The starting design was an antibody Fv modelled against a hemerythrin HHE cation binding domain-containing protein from Alphaproteobacteria. It sat across a largely helical, arginine-rich face, touching it with both its heavy chain (HC) and light chain (LC). All structures and binding outcomes described here came from computation, not measurement.

Target sequence: MRGGERLQSGSAWEGGSRPDGGISKIGDACRSCLEQAIRKFETNHGRILTACEELEGLADGLPALPTNGSHLRLARRMGALLRDVHAEEEREILPVFASALGEEAVRDSVATLTEEHRTDEAFADEVCEVLMEWIAGERHHDAATLGYMLRGLFDNLRRHTARERDQLIGPACRRLASG

Starting design: VH: QVQLQQSGAELVKPGASVKLSCKASGYDFTYYYMYWVKQRPGQGLEWIGEIYPKNDKTNFNEKFKSKATLTVDKSSSTAYMQLSSLTSEDSAVYYCTRMHAFDYWGQGTLVTVSA VL: DIQMTQSPASLSVSVGETVTITCRASENIDNDLAWYQQKQGKSPQLLVYAASNLEDGVPSRFSGSGSGTQYSLKINSLQSEDFGSYYCQHEDDYILTFGGGTKLEIK

Here is the predicted structure of the unmutated complex.
């Protein structure tokens, strides 16, 4: 049932059957939750894209490693960063978008994005293991191979964040602007 | 929700050893470094060392290399720190913490070394 | 090893005042610096990461700034809940370093 008929706010509307414009629009409480979810999403995208810039700089500099230790921090942090961001998205952000945009409308997008989270986490683990071996002098892969792995990782992450913006953030911002 | 639950306060004698625990929940324990931090009463924070549960690799503050031993039990998502040859200088609150995109700290364990 | 020198060690201030705490690194740390707040009897809590980014939920009266070897935490219009200790922190080459701390007390 499209919601408007269960609550009769306003004393004039008996038996009226308009789907409340609010059924397809975001109420004040829903709007606040969606705005907060968008801010969290964008903050997390900033973290991911900054890491992508670091991965790209590392790949561009191979076989040389940065003298300031940034490659070691990157190798140690990348897997945890992705897992923290993905967990927040899956537990706290994506459900808000699903409620605001419609469960059926976003179901396939959410399912695909969640699968990509697992794939990107696993790939990051693999890339960072090779990078840690490289740092330790156990260079079972040459610099070209490590470079391709690093570029594959940041390309995947950039594509993933762009998809999240296009399929979820964009539509949500348009919904907020029209309501 | 991410939690780091530390073991209870310890009252121990000089020269003894103590093993502190930090049980993690709400996240994938094996993929996050676990850090240990010391704080003496009224003093600042000192990093003791770290362990990466996936491969058990440790790194230590040089000051604590002979004092602390770090281990994990991946099946119970629990990190451990053993402190050996205790002296009054070891009386402190000890924290476990996970420091990356989102920081979480245990509640601390008070160790009191008293004759 | 990188050393973090934090000043002042303590500061007595009143509610409503503006406070600046500084942290100097012994070498360039490329904005890889965090600020922590620790209230009496509590665990430390992250306020600022990467020198200037506020952690989610931190009031906007807090701000971090700096670059290279010099970093600052500023608290505008200090509130009663802001009293406690503040630490800068850096991680480099498997070494995690805290500043000596700044104890912020009610005047």
């Amino acid at each position: 049932m499209r919601g408007g008929e269960r609550l009769q706010s306003g004393s004039a509307w008996e038996g009226g059957s308009r789907p409340d414009g609010g059924i397809s629009k975001i109420g004040d409480a829903c709007r606040s939750c969606l705005e907060q979810a968008i801010r969290k999403f964008e903050t997390n995208h900033g973290r991911i894209l900054t890491a992508c810039e670091e991965l790209e700089g590392l790949a561009d500099g191979l076989p040389a490693l940065p003298t300031n230790g940034s490659h070691l921090r990157l190798a140690r942090r990348m897997g945890a960063l992705l897992r923290d961001v993905h967990a927040e998205e899956e537990r706290e952000i994506l459900p808000v978008f699903a409620s605001a945009l419609g469960e059926e409308a976003v179901r396939d997008s959410v399912a695909t994005l969640t699968e990509e989270h697992r794939t990107d986490e696993a790939f990051a683990d693999e890339v960072c293991e090779v990078l840690m071996e490289w740092i330790a002098g156990e260079r079972h892969h040459d610099a070209a191979t490590l470079g391709y792995m690093l570029r594959g990782l940041f390309d995947n992450l950039r594509r993933h964040t762009a998809r999240e913006r296009d399929q979820l953030i964009g539509p949500a911002c348009r919904r907020l602007a029209s309501g | 929700q991410v939690q780091l639950q530390q073991s209870g306060a310890e009252l121990v004698k000089p020269g003894a050893s103590v093993k502190l625990s930090c049980k993690a929940s709400g996240y994938d324990f094996t993929y996050y470094y676990m850090y240990w931090v010391k704080q003496r009463p009224g003093q600042g924070l000192e990093w003791i060392g770290e362990i990466y549960p996936k491969n058990d690799k440790t790194n230590f503050n040089e000051k604590f290399k002979s004092k602390a031993t770090l281990t994990v039990d991946k099946s119970s998502s629990t990190a451990y720190m053993q402190l050996s040859s205790l002296t009054s200088e070891d009386s402190a609150v000890y924290y476990c913490t996970r420091m990356h995109a989102f920081d979480y700290w245990g509640q601390g364990t008070l160790v009191t070394v008293s004759a | 090893d990188i050393q973090m020198t934090q000043s002042p060690a303590s500061l007595s201030v009143s509610v409503g005042e503006t406070v600046t705490i500084t942290c100097r690194a012994s070498e360039n740390i490329d904005n890889d610096l965090a600020w922590y707040q620790q209230k009496q009897g509590k665990s430390p809590q992250l306020l600022v990461y990467a020198a200037s980014n506020l952690e989610d939920g931190v009031p906007s009266r807090f701000s971090g700034s700096g670059s290279g070897t010099q970093y600052s935490l500023k608290i505008n219009s200090l509130q009663s809940e802001d009293f406690g200790s503040y630490y800068c922190q850096h991680e480099d080459d498997y070494i995690l370093t805290f500043g000596g701390g700044t104890k912020l007390e009610i005047k």

Numbering is sequential along each chain, and residues without HC or LC belong to the target. HC Glu50 and LC Glu91 formed salt bridges with Arg76, LC Asp32 with Arg73, and LC Glu55 with Arg47. The acidic Asp84 was met by HC Arg98, HC Tyr32 and the backbone of HC Phe102. This design was the initial baseline, the best so far, on which each candidate was built.

When HC G26I + HC Y31Q + LC E55Q was applied, predicted binding fell steeply, and no reliable pose emerged. HC Gly26 had made a backbone hydrogen bond to Arg91, and HC Tyr31 had rested on Arg83 and Asp125. Glutamine at LC 55 also removed the charge paired with Arg47, though the three effects could not be separated.

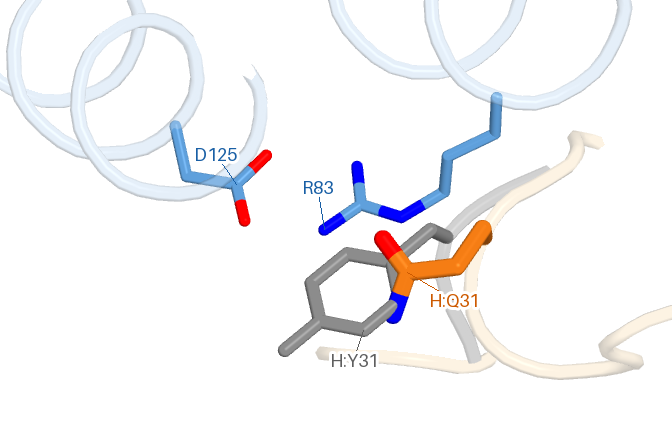
HC Y31Q, overlaid on the baseline pose near Arg83 and Asp125, with the old side chain gray, the new one orange and target residues blue. Each close-up shows one of several predicted models, with close polar atoms joined by dashes; the text goes by what most predictions agree on, which may be fewer bonds.

In the HC G26N + HC Y31D + LC D93M candidate, the modelled hold on the target was far weaker, with its placement uncertain. LC Asp93 had only grazed Gly69 and Leu72, so losing the flexible glycine or the tyrosine ring may have mattered more.

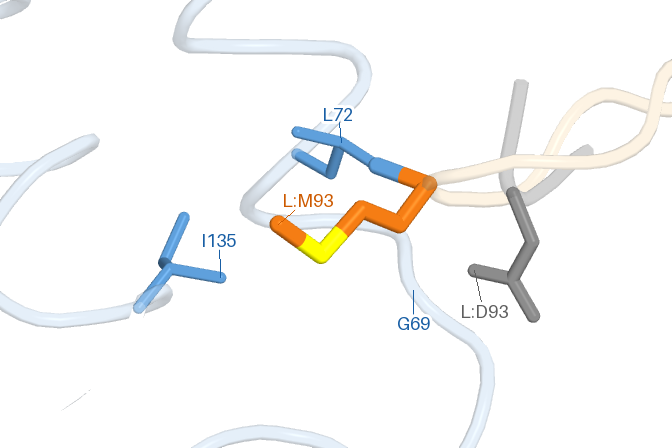
LC D93M with Gly69, Leu72 and Ile135.

Changed by HC Y33H + HC Y35F + HC E50K, the binder was expected to bind much less strongly and could not be placed with confidence. All three positions faced Arg76: HC Tyr33 hydrogen-bonded to it, HC Tyr35 brushed it and HC Glu50 paired with its charge. A lysine there would plausibly repel the arginine.

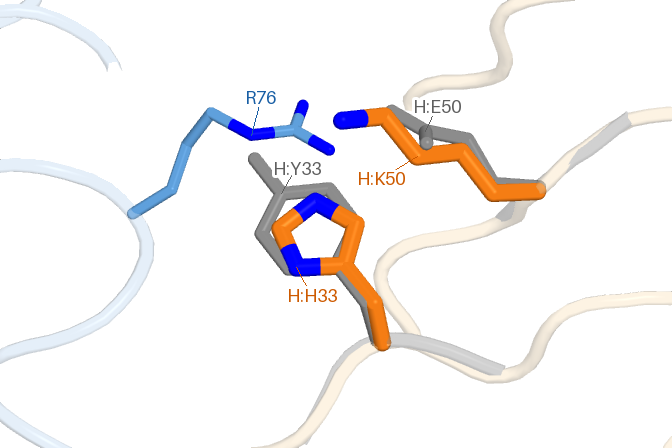
HC Y33H and HC E50K, overlaid on the baseline pose beside Arg76.

Between the baseline and HC F102H + LC D30L + LC Y49Q, neither was the better predicted binder. Histidine kept the contacts with Asp84 but not Glu88, leucine gave up a hydrogen bond to Asn68, and glutamine lost touch with Arg47. A new salt bridge from LC Asp32 to Arg77 may have compensated. The baseline was retained.

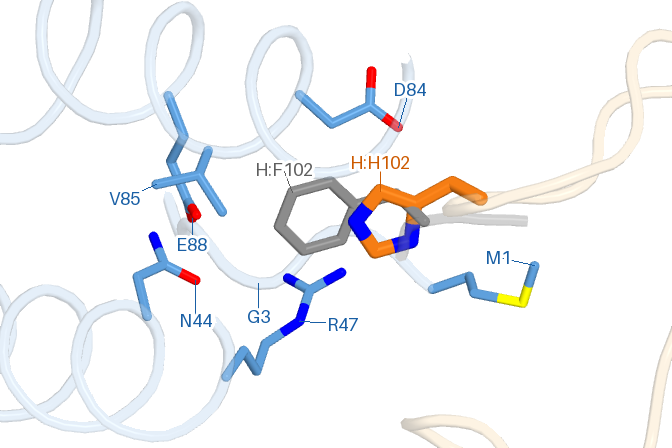
HC F102H with Arg47, Asp84, Val85 and Glu88.

For HC Y32K + HC F102L + LC D93Q, modelling indicated severely impaired binding and no settled pose. HC Tyr32 had lain on Ala80, Arg83 and Asp84, and HC Phe102 on Asp84 and Glu88. Removing both rings probably stripped the packing around Asp84.

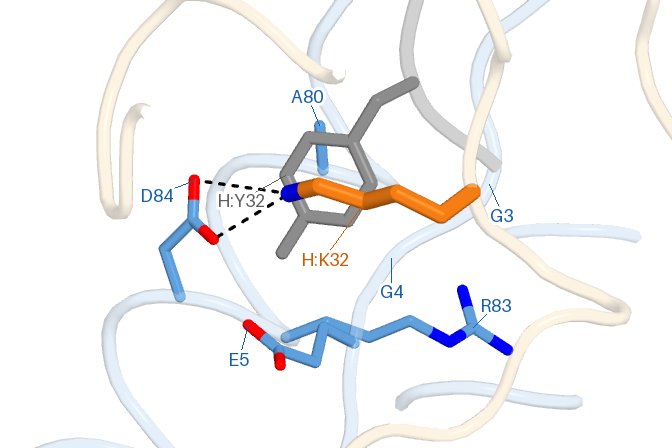
HC Y32K with Ala80, Arg83 and Asp84.

The computed outcome of HC Y31S + HC Y32W was a large loss of binding, again without a dependable pose. Serine offered little to replace the ring against Arg83, while tryptophan may have been too bulky for the tyrosine's place beside Asp84.

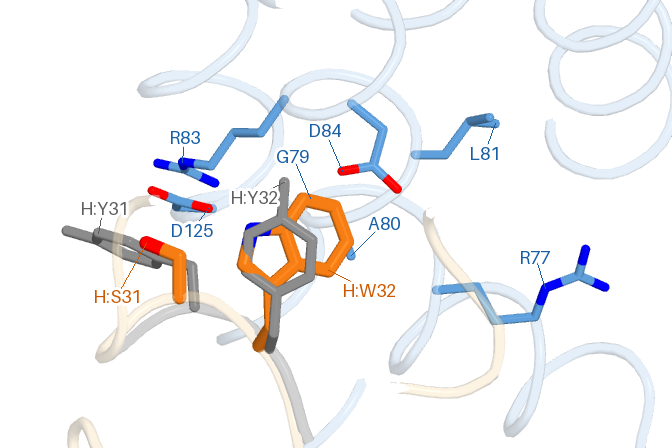
HC Y32W and HC Y31S, overlaid on the baseline pose near Ala80, Arg83, Asp84 and Asp125.

With HC G26I + LC D30E + LC D32E applied, predicted binding dropped sharply and the pose became uncertain. Glutamate preserved the charges facing Asn68 and Arg73 but lengthened their reach. Either that geometry or the loss of HC Gly26, common to earlier unfavorable candidates, could have been responsible.

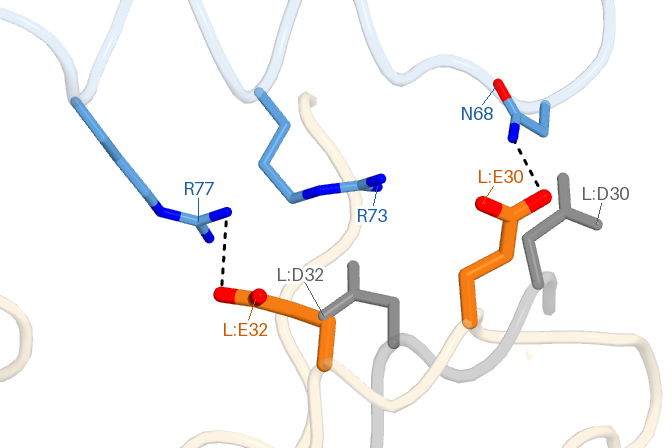
LC D32E and LC D30E with Asn68, Arg73 and Arg77.

In the HC Y32F + HC M99I + HC H100D candidate, the modelled hold was stronger. HC His100 had merely packed on Arg77 and Ala80, whereas aspartate formed a salt bridge with Arg77, despite lying near the like-charged Asp84. HC Ile99, where methionine had made no lasting contact, added a backbone hydrogen bond to Arg77, and HC Tyr35 also bonded to that arginine. Phenylalanine kept the packing of HC Tyr32 without its hydrogen bonds to Asp84. Better engagement of Arg77 was a likely reason, although no change was tested alone. All three were carried into the new baseline.

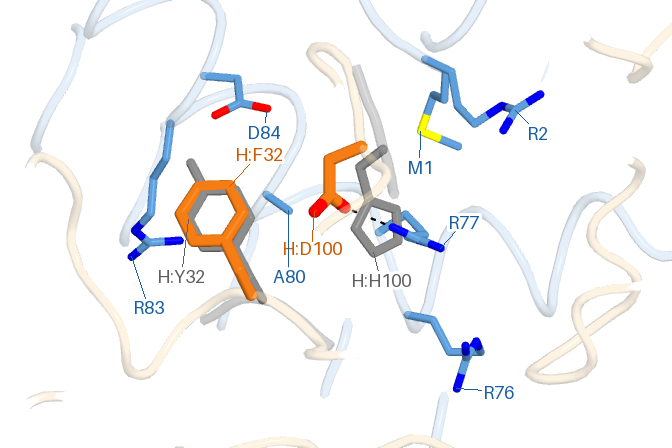
HC Y32F and HC H100D with Arg77, Ala80, Arg83 and Asp84.

Altered by HC Y31K + HC D100Q + LC Y94Q, this baseline was expected to bind far less strongly, and no convincing pose was found. Glutamine at HC 100 removed the charge just paired with Arg77, and lysine put a positive charge where tyrosine had packed on Arg83. LC Tyr94 had only skimmed Arg76.

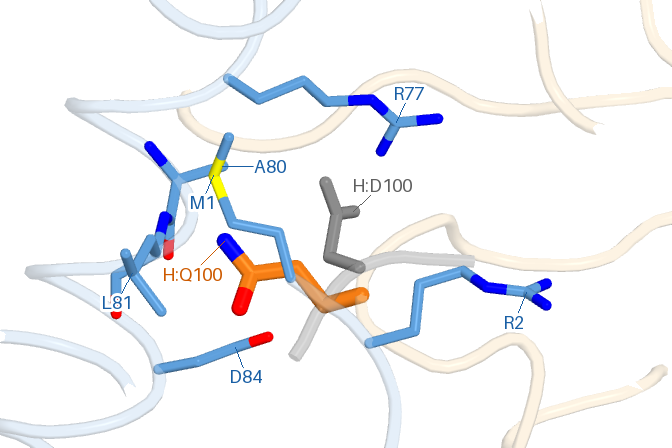
HC D100Q, overlaid on the baseline pose near Arg77, Ala80 and Asp84.

Of the baseline and HC F102L + LC E91T + LC Y94L, the baseline was by far the better predicted binder. Threonine kept a hydrogen bond and packing with Arg77, but the salt bridges from LC Glu91 to Arg76 and Arg77 were gone. The pose shifted, HC Tyr35 lost its bonds to both arginines, and HC Leu102 no longer packed on Glu88. Packing by LC Leu94 on Arg76 apparently did not make up the difference.

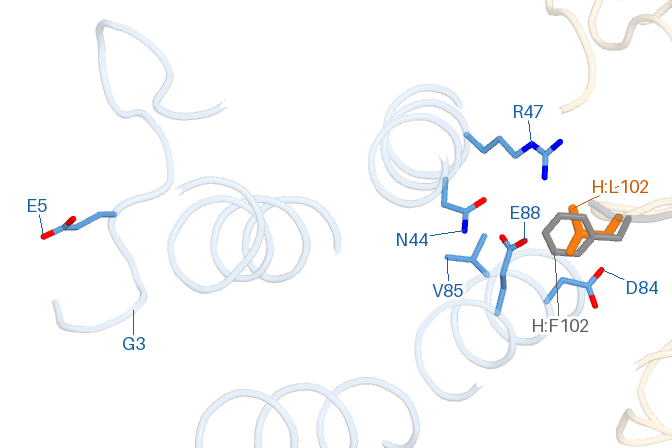
HC F102L with Arg47, Asp84, Val85 and Glu88.

Modelling of HC F102H + LC D56H pointed to greatly impaired binding. HC His102 retained the Asp84 contacts and traded packing on Glu88 for a hydrogen bond. LC His56 bonded to Gln36 and packed on Lys40, which the aspartate had scarcely reached. These contacts did not explain the decline, though losing an acid near Lys40 may have contributed.

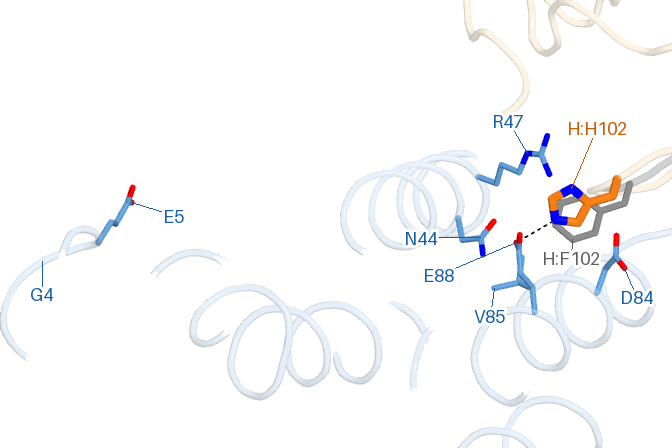
HC F102H with Asn44, Arg47, Asp84 and Glu88.

The predicted outcome of HC F102Y + LC A34M was a loss of binding. Tyrosine kept the phenylalanine's contacts and added hydrogen bonds to Asn44 and Glu88, while LC 34 made no steady target contact before or after. The cause was unclear; burying a hydroxyl or crowding the Fv with methionine were both possible.

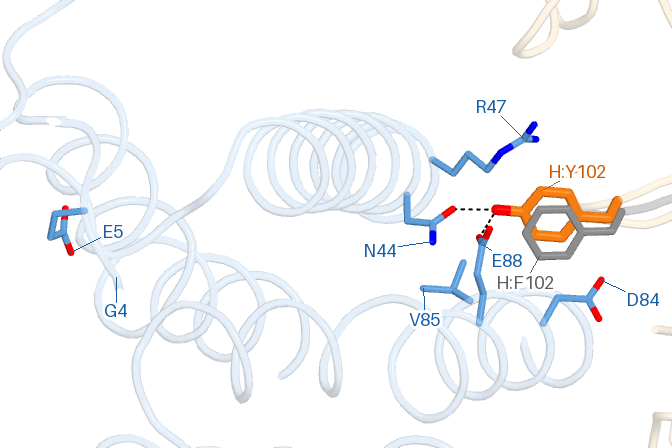
HC F102Y with Asn44, Arg47, Asp84 and Glu88.

On applying HC Y33H + HC F102Y + LC Y94T, computed binding went down. HC His33 still packed on Arg76, as did the new LC Thr94, but the hydrogen bond from HC Tyr33 was lost. HC Tyr102 bonded to Asn44, Arg47 and Glu88, so added polar contacts there again came without a net benefit.

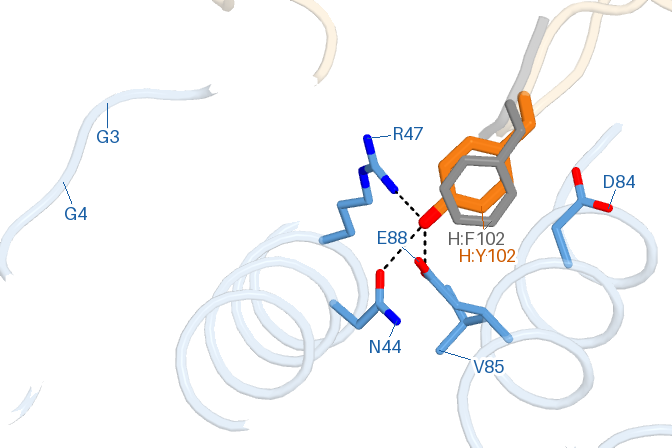
HC F102Y with Asn44, Arg47, Val85 and Glu88.

In the HC Y31L + LC D93W candidate, the predicted hold was stronger. Leucine preserved the tyrosine's packing on Arg83. LC Asp93 had by now been packing on Leu72, with a backbone hydrogen bond to Arg76; tryptophan gave up that bond but spread over Asn68, Gly69, His71 and Leu72, where a loop meets a helix. CDR-H3 also packed more extensively on Arg77, Ala80 and Val85, while losing some backbone hydrogen bonds. The broad indole surface plausibly helped, though its effect was not isolated. Both changes entered the baseline.

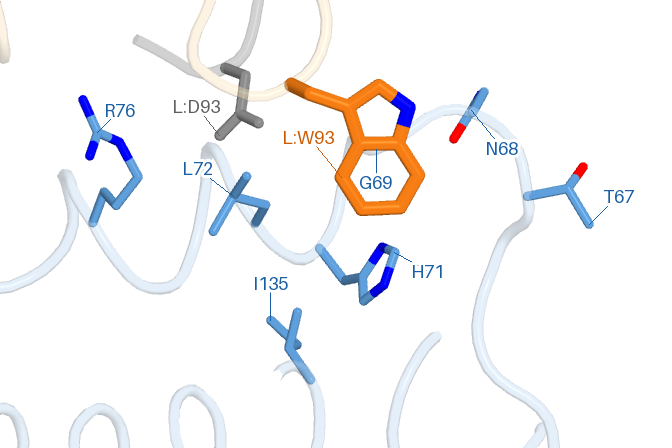
LC D93W with Asn68, Gly69, His71 and Leu72.

Changed by HC D100I + HC F102S, the binder was expected to bind much less strongly, and its position could not be resolved. Isoleucine could not sustain the salt bridge to Arg77, and serine was probably too small to replace a ring covering Arg47, Asp84, Val85 and Glu88.

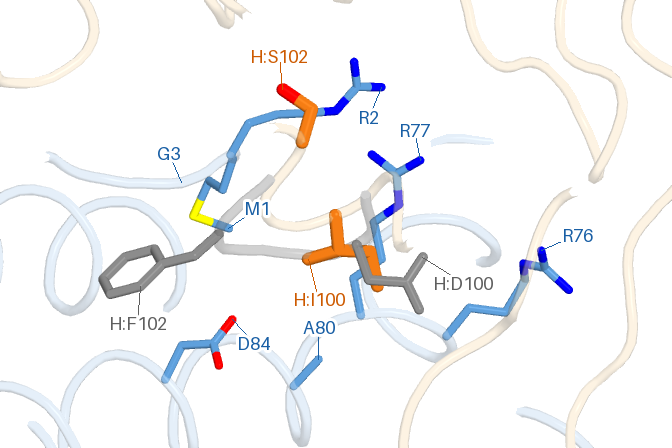
HC F102S and HC D100I, overlaid on the baseline pose near Arg77, Ala80 and Asp84.

Compared with HC F32Q + HC A101I + HC F102S, the baseline was much the better predicted binder, and the candidate lacked a credible pose. Both rings flanking Asp84 were gone, and isoleucine may have crowded the spot where HC Ala101 had fitted against Ala80, Leu81 and Asp84.

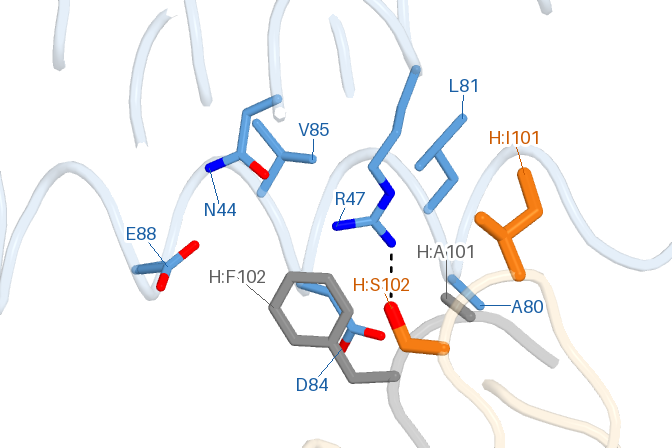
HC F102S and HC A101I with Ala80, Leu81, Asp84 and Glu88.

For HC F102T + HC D103N + LC D32E, modelling indicated heavily impaired binding with no trustworthy pose. HC Asp103 had made no persistent target contact, and LC Asp32 had packed on Arg73. Shrinking HC Phe102 was a plausible cause, although LC D32E had also appeared in an earlier steep decline.

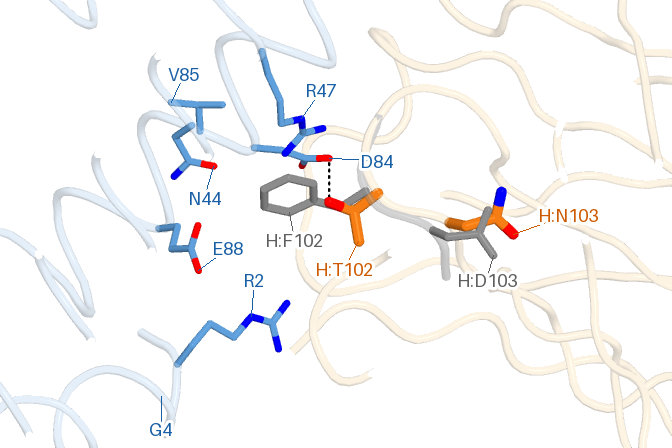
HC F102T and HC D103N with Arg47, Asp84, Val85 and Glu88.

The best design overall therefore carried HC Y31L + HC Y32F + HC M99I + HC H100D + LC D93W. It was predicted to bind far better than the starting design, through a confidently modelled interface.

Final design: VH: QVQLQQSGAELVKPGASVKLSCKASGYDFTLFYMYWVKQRPGQGLEWIGEIYPKNDKTNFNEKFKSKATLTVDKSSSTAYMQLSSLTSEDSAVYYCTRIDAFDYWGQGTLVTVSA VL: DIQMTQSPASLSVSVGETVTITCRASENIDNDLAWYQQKQGKSPQLLVYAASNLEDGVPSRFSGSGSGTQYSLKINSLQSEDFGSYYCQHEDWYILTFGGGTKLEIK

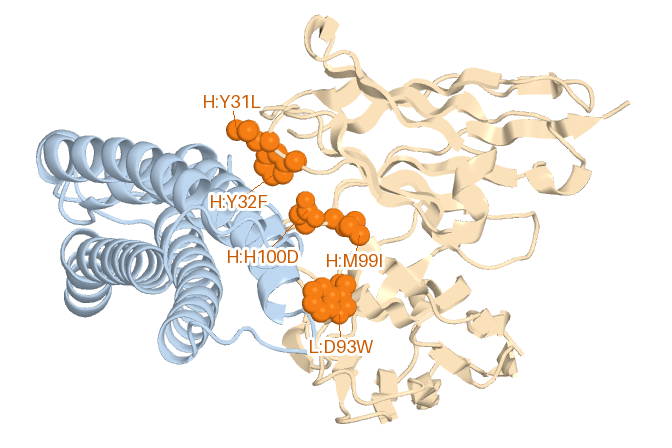
The whole final complex, with the target pale blue, the binder pale orange and side chains that differ from the start as orange spheres.

Taken together, the predictions favored acids facing the target's basic residues: HC Glu50 at Arg76, HC Asp100 at Arg77, LC Glu91 at both, LC Glu55 at Arg47 and LC Asp56 at Lys40. HC Tyr33 and HC Tyr35 supported Arg76 with hydrogen bonds, and HC Arg98 paired with Asp84. Around that aspartate, they favored phenylalanines at HC 32 and HC 102 and a small alanine at HC 101. Leucine sufficed at HC 31 against Arg83, and a broad aromatic at LC 93 suited the patch from Asn68 to Leu72.

The predictions argued against neutralizing or reversing those acids, placing lysine near the arginines, replacing HC Gly26, lengthening LC Asp32, or exchanging the two phenylalanines for small or polar side chains. Extra hydrogen bonds from HC 102 never accompanied an improvement. Since every candidate combined changes, these preferences remain inferences about individual positions.